The target is a bacterial protein containing a DUF3368 domain.

Target sequence: MLLVADTGPLIALASIGQLTLLHQLYGTVLVPTTVHREVLAGGSRVLGLTAYRQADWLEVVEVGAIDPALLALLDEGEASVIALARQRQADVLLIDEQKARKIARTLYGLKVIGSVRVLLEAKRLGLLPSAKAAITTMRDQGYYLHDTIVEYALREAGETNEES

Starting binder, an 89-residue miniprotein: GKLTKEEKEELKKLLKKWAKKIEKVIKKIDKVIKEIGKISGDSIDFRENFVKSDFSEDYEIDGTPEEDLELLKEIYEKLKKLLKELEKQ

Structure prediction before any mutation:
Amino acid sequence: MLLVADTGPLIALASIGQLTLLHQLYGTVLVPTTVHREVLAGGSRVLGLTAYRQADWLEVVEVGAIDPALLALLDEGEASVIALARQRQADVLLIDEQKARKIARTLYGLKVIGSVRVLLEAKRLGLLPSAKAAITTMRDQGYYLHDTIVEYALREAGETNEES
Amino acid sequence: GKLTKEEKEELKKLLKKWAKKIEKVIKKIDKVIKEIGKISGDSIDFRENFVKSDFSEDYEIDGTPEEDLELLKEIYEKLKKLLKELEKQ
């Protein structure tokens, strides 16, 4: 399976020590050079920067031409993720930012997952004991996840406070 | 400012196509929100099923239908702005 990853999810998964889930679940993981630079530039405060740098299974890829319309709607990192996914015919994009997800799905018809879906799949396959614990850790470190996304994920995982 | 005449025309066509796609989704969500408003009390099951059905393969929820509508309207208005700028040239 071929996945293209955005900055936010890479930092979030790395910061909770779960970056390797991407390799285990999806195999080939592409990172646009713009996204790679963003992770490195923001990463000194992120516990996961060492893990990110050591993840030699991540393939950093230079992106070709990007539609000017896409750059008008999204920042360069997000636009690069979408453009690379189209150029390489990726099976799935990993994006948490709502506008980028809407544009990818609605305008380009691309498959998009978020960090929470990675955690849910990992739990389902026995790679992660609790999606709730991982989500909680991610949010405690300051990573934004919409309450509706978290509520739905915990219900799917069977980890709600409603007498699981 | 390095677009050829042909590239400008292709960009205008793309922006018009995108605006139409967004408009169709806006109308669909707007109808769903109006149907929710007709139900006595706000049905939590309907809102949850709407989110599930629209993103069933990935199950990646972007927010509430109202938040999705607001975001899509913002994108639509930006596409219209870009079209106006290109038409002035």

The site is mostly helical. Target residues Pro68, Ala69, Leu73, Ile103, Leu107 and Tyr108 form a nonpolar patch, met by binder helices 1 and 3. Beside it lies a basic stretch of Lys99, Arg101, Lys102, Arg105 and Arg117, faced by helix 3 and the acidic loop before it. All structures and outcomes here are computed predictions, untested by experiment.

Each round alters the baseline, the best design so far. Changed residues belong to the binder, and the residues they touch belong to the target.

## Round 1

E57K, D58L, E60P and I61G rewrite the loop. Glu57 has no lasting contact, Asp58 grazes Arg105 and Lys111, Glu60 forms salt bridges with Arg101 and Arg117, and Ile61 rests on Tyr152. Predicted affinity is lower. Pro60 and Gly61 only brush Arg105, the other two make no stable contact, and binder Asp62 loses its backbone hydrogen bond to Gln98. Stripping acids from a loop facing arginines probably hurts, as may the altered backbone flexibility.

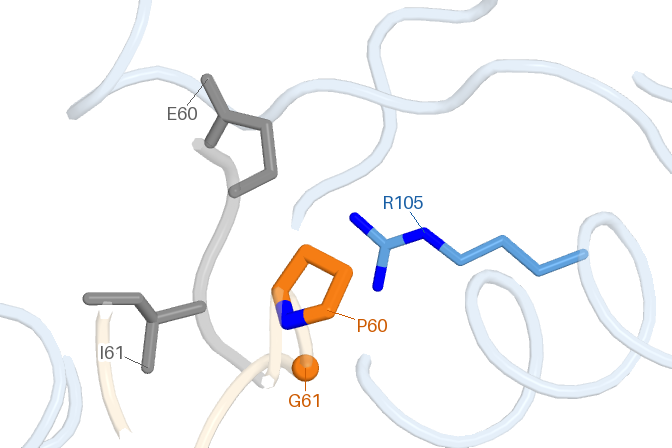
E60P and I61G near target Arg105, with the old binder overlaid on the new pose, old side chains gray, new ones orange and target residues blue. Dashes in these pictures mark polar contacts in a single prediction; the text goes by what most predictions agree on, which may be fewer bonds.

## Round 2

The changes are L15F, F55V, D62N and L79M. Leu15 grazes Ala69, Phe55 has no regular partner, Asp62 pairs with Arg101, Lys102 and Arg105, and Leu79 lies against Leu73. The predicted effect is negative. Phe15 packs against Ala69 and Met79 keeps Leu73, but Asn62 trades the salt bridges for a hydrogen bond to Arg101. Losing charge amid basic residues is the likeliest cost.

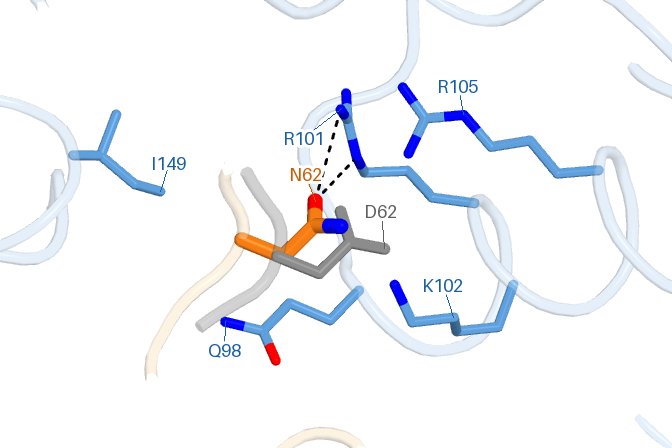
D62N with target Gln98, Arg101, Lys102 and Arg105.

## Round 3

This round combines I22V, E60Q, E67K and L79A. Ile22 contacts Thr106 and Leu107, Glu60 bridges to Arg101 and Arg117, Glu67 hydrogen-bonds to His146, and Leu79 meets Leu73. Predicted affinity is far lower. The complex cannot be modelled with confidence, so there are no new contacts to read. Shrinking nonpolar side chains and making the binder more positive could both contribute.

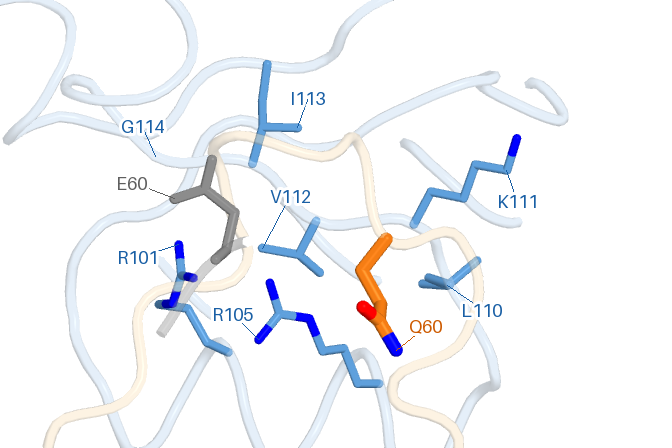
E60Q, overlaid on the earlier design's pose, near target Arg101, Arg105 and Lys111.

## Round 4

E57R alters a loop residue with no lasting contact, while L71F replaces a helix 3 leucine lying against Gln98 and Lys99. The pair is predicted to weaken binding. Arg57 finds no partner, and Phe71 sits against Lys99, Lys102 and Ile103 in a shifted pose. Binder Asp62 loses its links to Gln98 and Lys102, suggesting that the ring displaces the neighbouring loop.

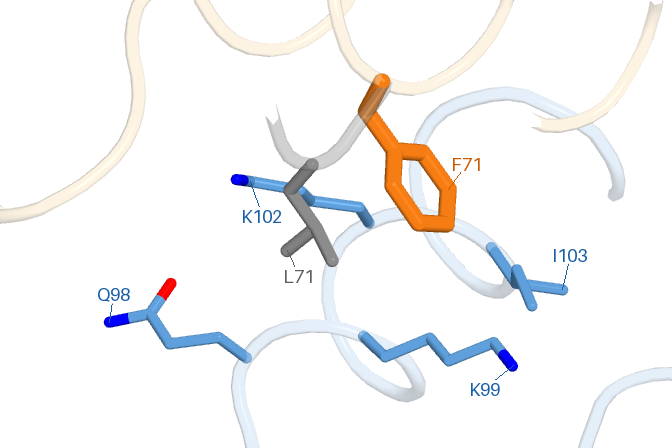
L71F among target Gln98, Lys99, Lys102 and Ile103.

## Round 5

Next come L14M, D58I, D68A and K78N. Leu14 grazes Asp67 and Ala69, Asp58 grazes Arg105 and Lys111, Asp68 forms a salt bridge with Lys102, and Lys78 leans on Leu73. Predicted affinity falls. Ile58 gains a backbone hydrogen bond to Arg105, but Met14, Ala68 and Asn78 make only glancing contact. The missing Lys102 bridge and thinner packing on Leu73 are plausible causes.

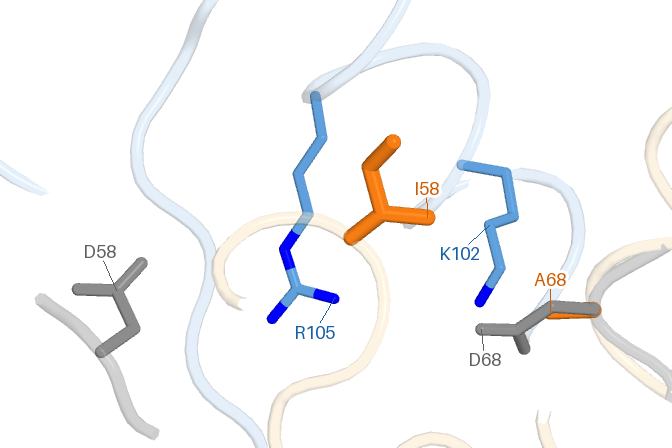
D58I and D68A beside target Lys102 and Arg105, with the old binder overlaid on the new pose.

## Round 6

D58F puts a ring where Asp58 skims Arg105 and Lys111, and E60D shortens the acid that reaches Arg101 and Arg117. Predicted affinity is about the same, so the baseline stays. Phe58 skims Arg105, Asp60 has no stable contact, and binder Arg47 gains packing on Tyr152. Either the Glu60 bridges are worth less than they appear, or something else offsets their loss.

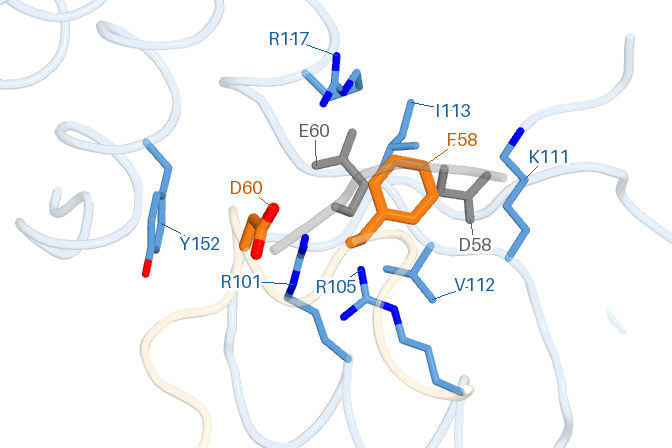
E60D and D58F near target Arg101, Arg105 and Arg117, with the old binder overlaid on the new pose.

## Round 7

W18R, E57F, E60D and L79F are made together. Trp18 in helix 1 covers Ala69, Leu73, Leu107 and Tyr108, Glu57 is unpaired, Glu60 holds its arginines, and Leu79 touches Leu73. The predicted effect is negative. Arg18 makes no lasting contact, the pose moves, and Phe79 spreads across Ala69, Leu73 and Leu107. Since E60D was tolerated in round 6, suspicion falls on putting a charge at the nonpolar patch.

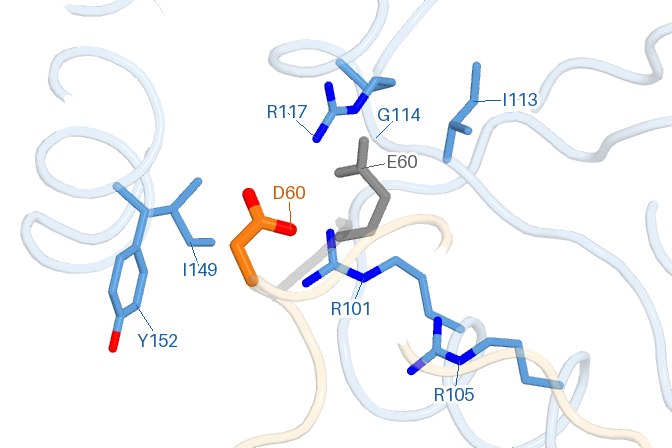
E60D near target Arg101, Arg117 and Ile149.

## Round 8

D68Y and L71S both lie in helix 3, where Asp68 pairs with Lys102 and Leu71 packs against Gln98 and Lys99. These changes are predicted to weaken binding. Both new side chains touch Lys102, Ser71 with a hydrogen bond, but neither offers it a charge. Binder Glu60 and Asp62 also lose salt bridges, so the damage seems to spread into the loop.

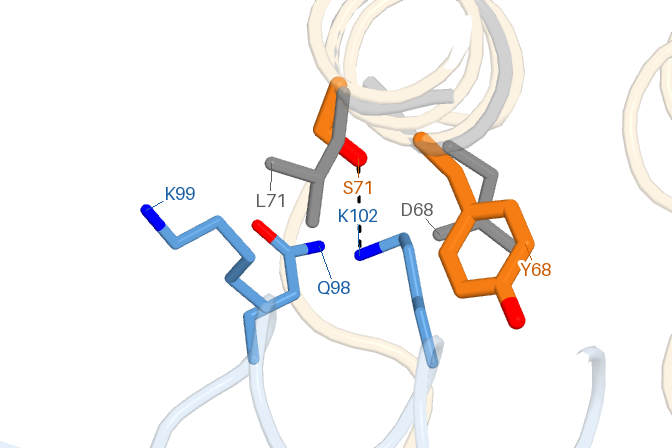
L71S and D68Y with target Gln98, Lys99 and Lys102.

## Round 9

L11M changes a helix 1 leucine resting on Ala69, and Y59N a loop tyrosine with no regular contact. Predicted affinity is higher, and both changes enter the baseline. Met11 reaches Pro68 as well as Ala69, while Asn59 stays unengaged and binder Glu60 adds packing on Arg105. The longer, flexible methionine may cover the patch's edge better, though an indirect effect of Y59N is also possible.

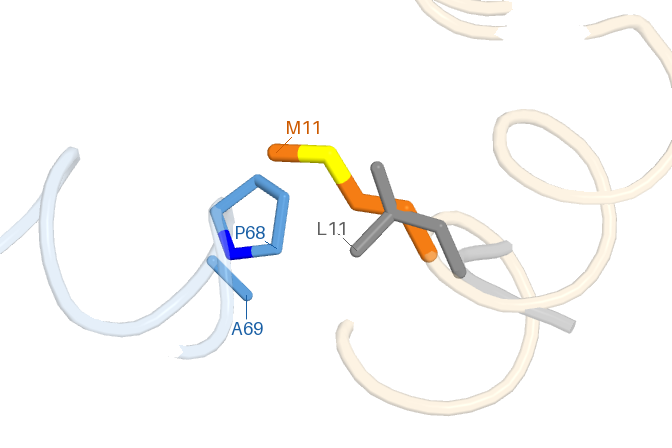
L11M beside target Pro68 and Ala69.

## Round 10

The changes are I22M, V51I, K78E and L83I. In the current baseline Ile22 touches Leu107, and Lys78 packs against Leu73 while hydrogen-bonding to the Ala72 backbone. Val51 and Leu83 have no lasting contact. The set is predicted to strengthen binding, and all four are carried forward.

Met22 spans Thr106 and Leu107. Glu78 keeps Leu73 and forms a salt bridge with Lys99, while both new isoleucines remain unengaged. Binder Glu67 gains a hydrogen bond to Thr148. Broader packing and an acid facing a lysine probably help, but their shares cannot be separated.

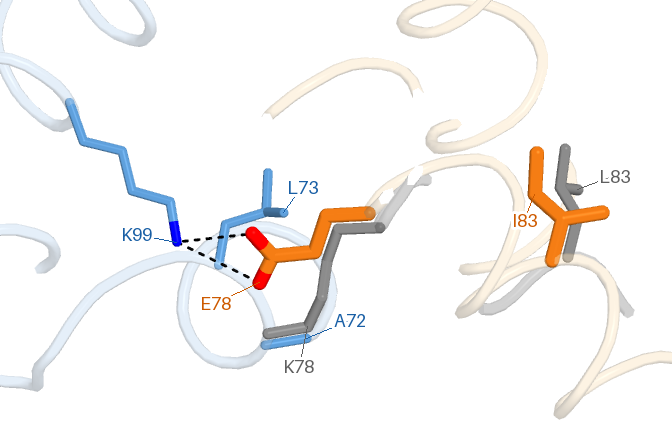
K78E and L83I with target Ala72, Leu73 and Lys99.

## Round 11

W18F replaces the tryptophan now covering Ala69, Leu70, Leu73, Leu107 and Tyr108, and I61G removes the side chain on Tyr152. Predicted affinity is much lower. Phe18 keeps most partners but misses Leu70, and Gly61 makes a backbone hydrogen bond to Thr148. The pose shifts, with binder Met11 and Leu14 leaving Ala69. A smaller ring and a looser loop may together unseat the binder.

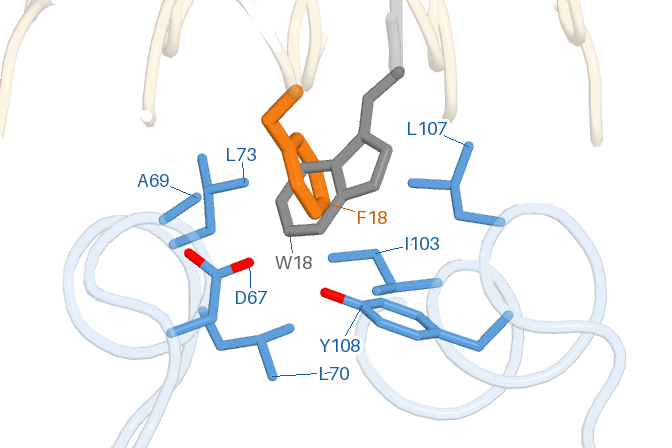
W18F among target Ala69, Leu70, Leu73, Leu107 and Tyr108.

## Round 12

D68L and L79A alter the residues that pair with Lys102 and pack against Leu73, respectively. The predicted effect is strongly negative. Leu68 still touches Lys102 but cannot balance its charge, and Ala79 no longer holds Leu73. Helix 3 likely suffers from losing its grip on both the basic stretch and the nonpolar patch.

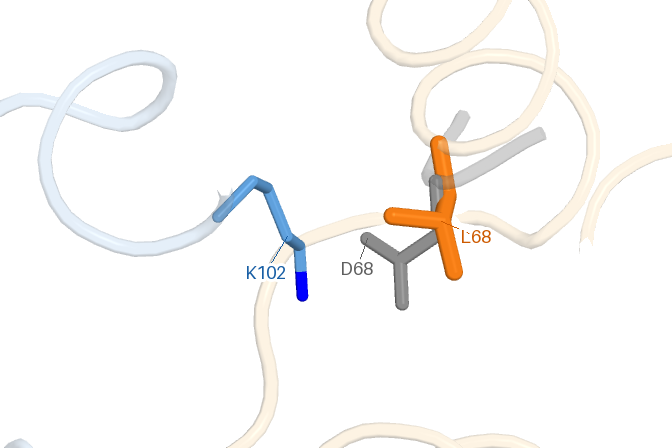
D68L against target Lys102.

## Round 13

V25Y enlarges the helix 1 residue on Thr106, and L79I reshapes the one on Leu73. Predicted affinity is essentially unchanged, and neither is kept. Both retain their partners, although binder Glu67 loses its bond to Thr148. Isoleucine apparently supplies enough bulk at position 79, while the tyrosine finds nothing extra.

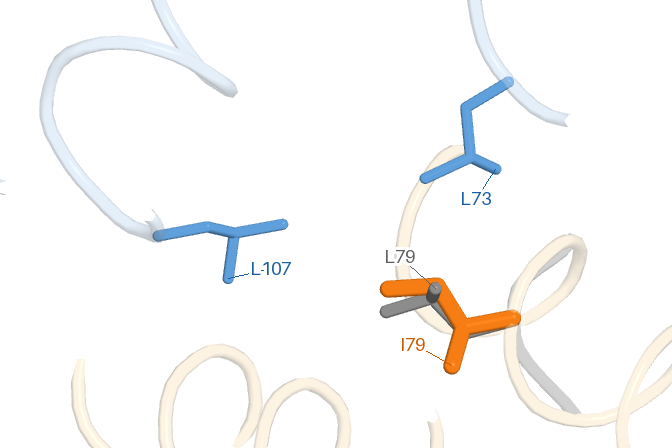
L79I near target Leu73 and Leu107.

## Round 14

E48A trims a helix 2 residue grazing Tyr152, and L71I changes the leucine against Gln98, Lys99 and Lys102. The predicted effect is neutral, leaving the baseline in place. Ile71 retains only Gln98, but Ala48 settles on Tyr152 and binder Asp45 gains a salt bridge with Arg155. Gains along helix 2 may balance losses along helix 3.

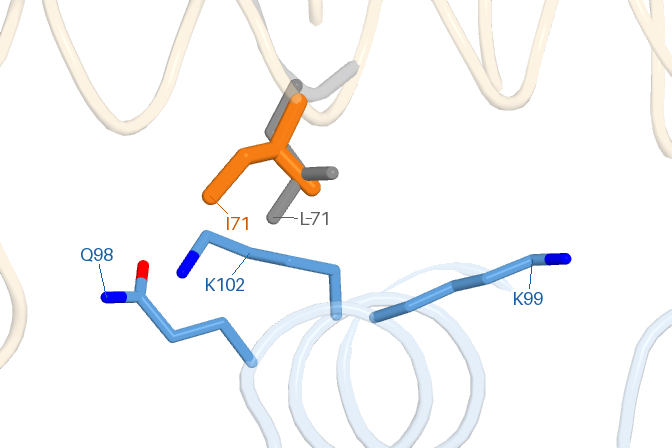
L71I with target Gln98, Lys99 and Lys102.

## Round 15

This round makes M11A, R47N, E67V and L71M. Met11 covers Pro68 and Ala69, Arg47 brushes Tyr152, Glu67 bonds to Thr148, and Leu71 meets Gln98, Lys99 and Lys102. Predicted affinity drops. Met71 preserves those contacts, whereas Ala11 hardly reaches its partners and Asn47 and Val67 have none. Reduced packing at position 11 would fit round 9, though losing the acid at 67 may also matter.

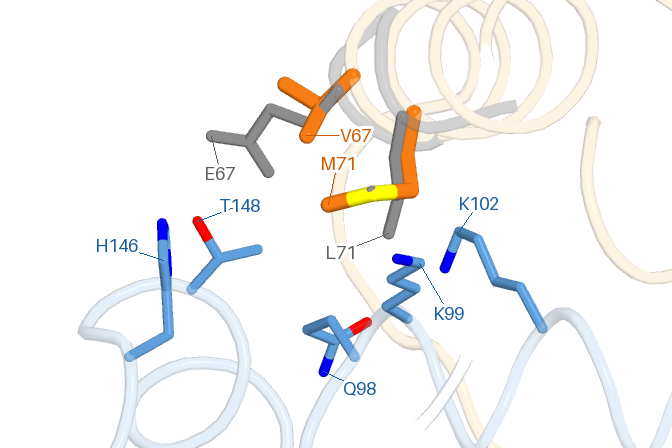
L71M and E67V near target Gln98, Lys99, Lys102 and Thr148.

## Round 16

R47D reverses the charge of a residue skimming Tyr152, and L72F enlarges one resting on Lys102. Predicted affinity holds about level, so neither is adopted. Asp47 has no stable partner, and Phe72 adds Thr106. Binder Lys52 gains a hydrogen bond to Tyr152 while binder Asp62 and Glu67 each lose one, so the exchanges may cancel.

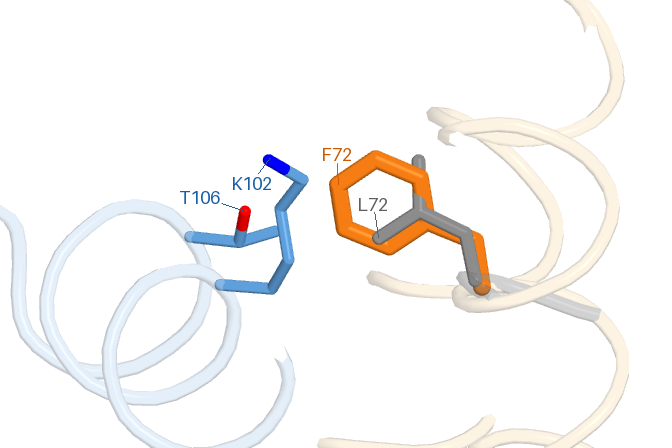
L72F beside target Lys102 and Thr106.

## Round 17

L15T, D62E, E67L and D68E are combined. Leu15 packs against Ala69, Asp62 bridges to Arg101, Lys102 and Arg105, Glu67 bonds to Thr148, and Asp68 pairs with Lys102. The combination is predicted to weaken binding greatly. Glu68 keeps its salt bridge, but Glu62 retains only the backbone bond to Gln98. Thr15 loses Ala69, Leu67 merely grazes His146, and the pose shifts. Length may matter alongside charge at position 62, although the other changes could have caused the move.

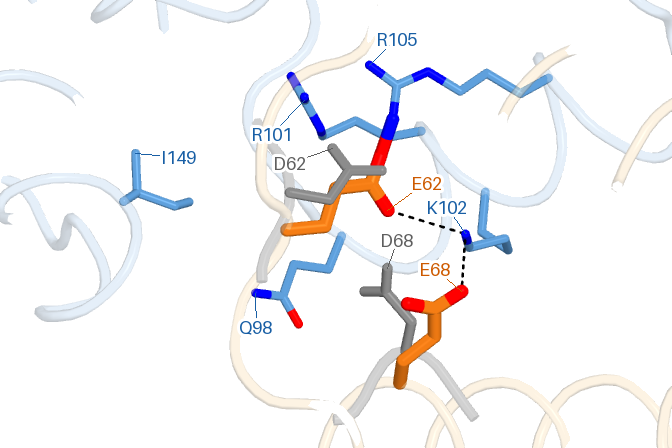
D62E and D68E with target Gln98, Arg101, Lys102 and Arg105.

## What the predictions favor

The best design is the round 10 baseline, carrying L11M, I22M, V51I, Y59N, K78E and L83I. Its interface is modelled confidently, and its predicted affinity is far higher than the starting binder's.

Final sequence: GKLTKEEKEEMKKLLKKWAKKMEKVIKKIDKVIKEIGKISGDSIDFRENFIKSDFSEDNEIDGTPEEDLELLKEIYEELKKLIKELEKQ

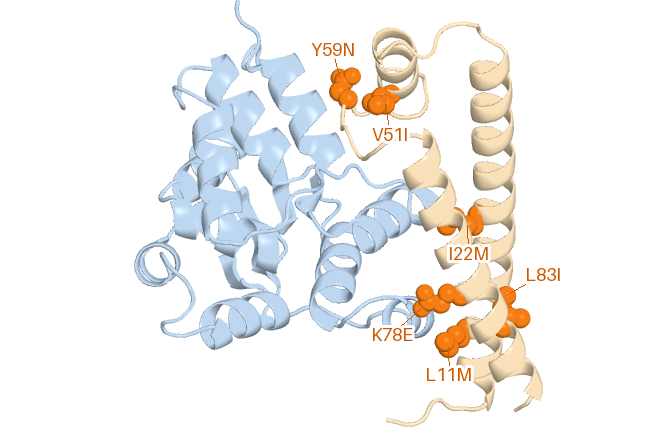
The whole final complex, with the target pale blue, the binder pale orange and side chains that differ from the start as orange spheres.

Because changes always came in groups, these preferences are inferences. Over the target's nonpolar patch, the predictions favor binder Trp18 at the centre, methionines at 11 and 22 toward the edges, and leucine or isoleucine at 79 against target Leu73. Along the basic stretch they favor aspartates at binder positions 62 and 68, glutamate at 78 facing target Lys99, and leucine or isoleucine at 71. Binder Ile61 and Glu67 are worth keeping, since every variant replacing either has lower predicted affinity.

Binder positions 25, 47, 48 and 72 look more forgiving, and aspartate can be tolerated at 60. The predictions argue against shrinking or charging position 18, alanine at 11 or 79, glycine at 61, a ring at 71, and neutralizing or lengthening the acids that face target Lys102.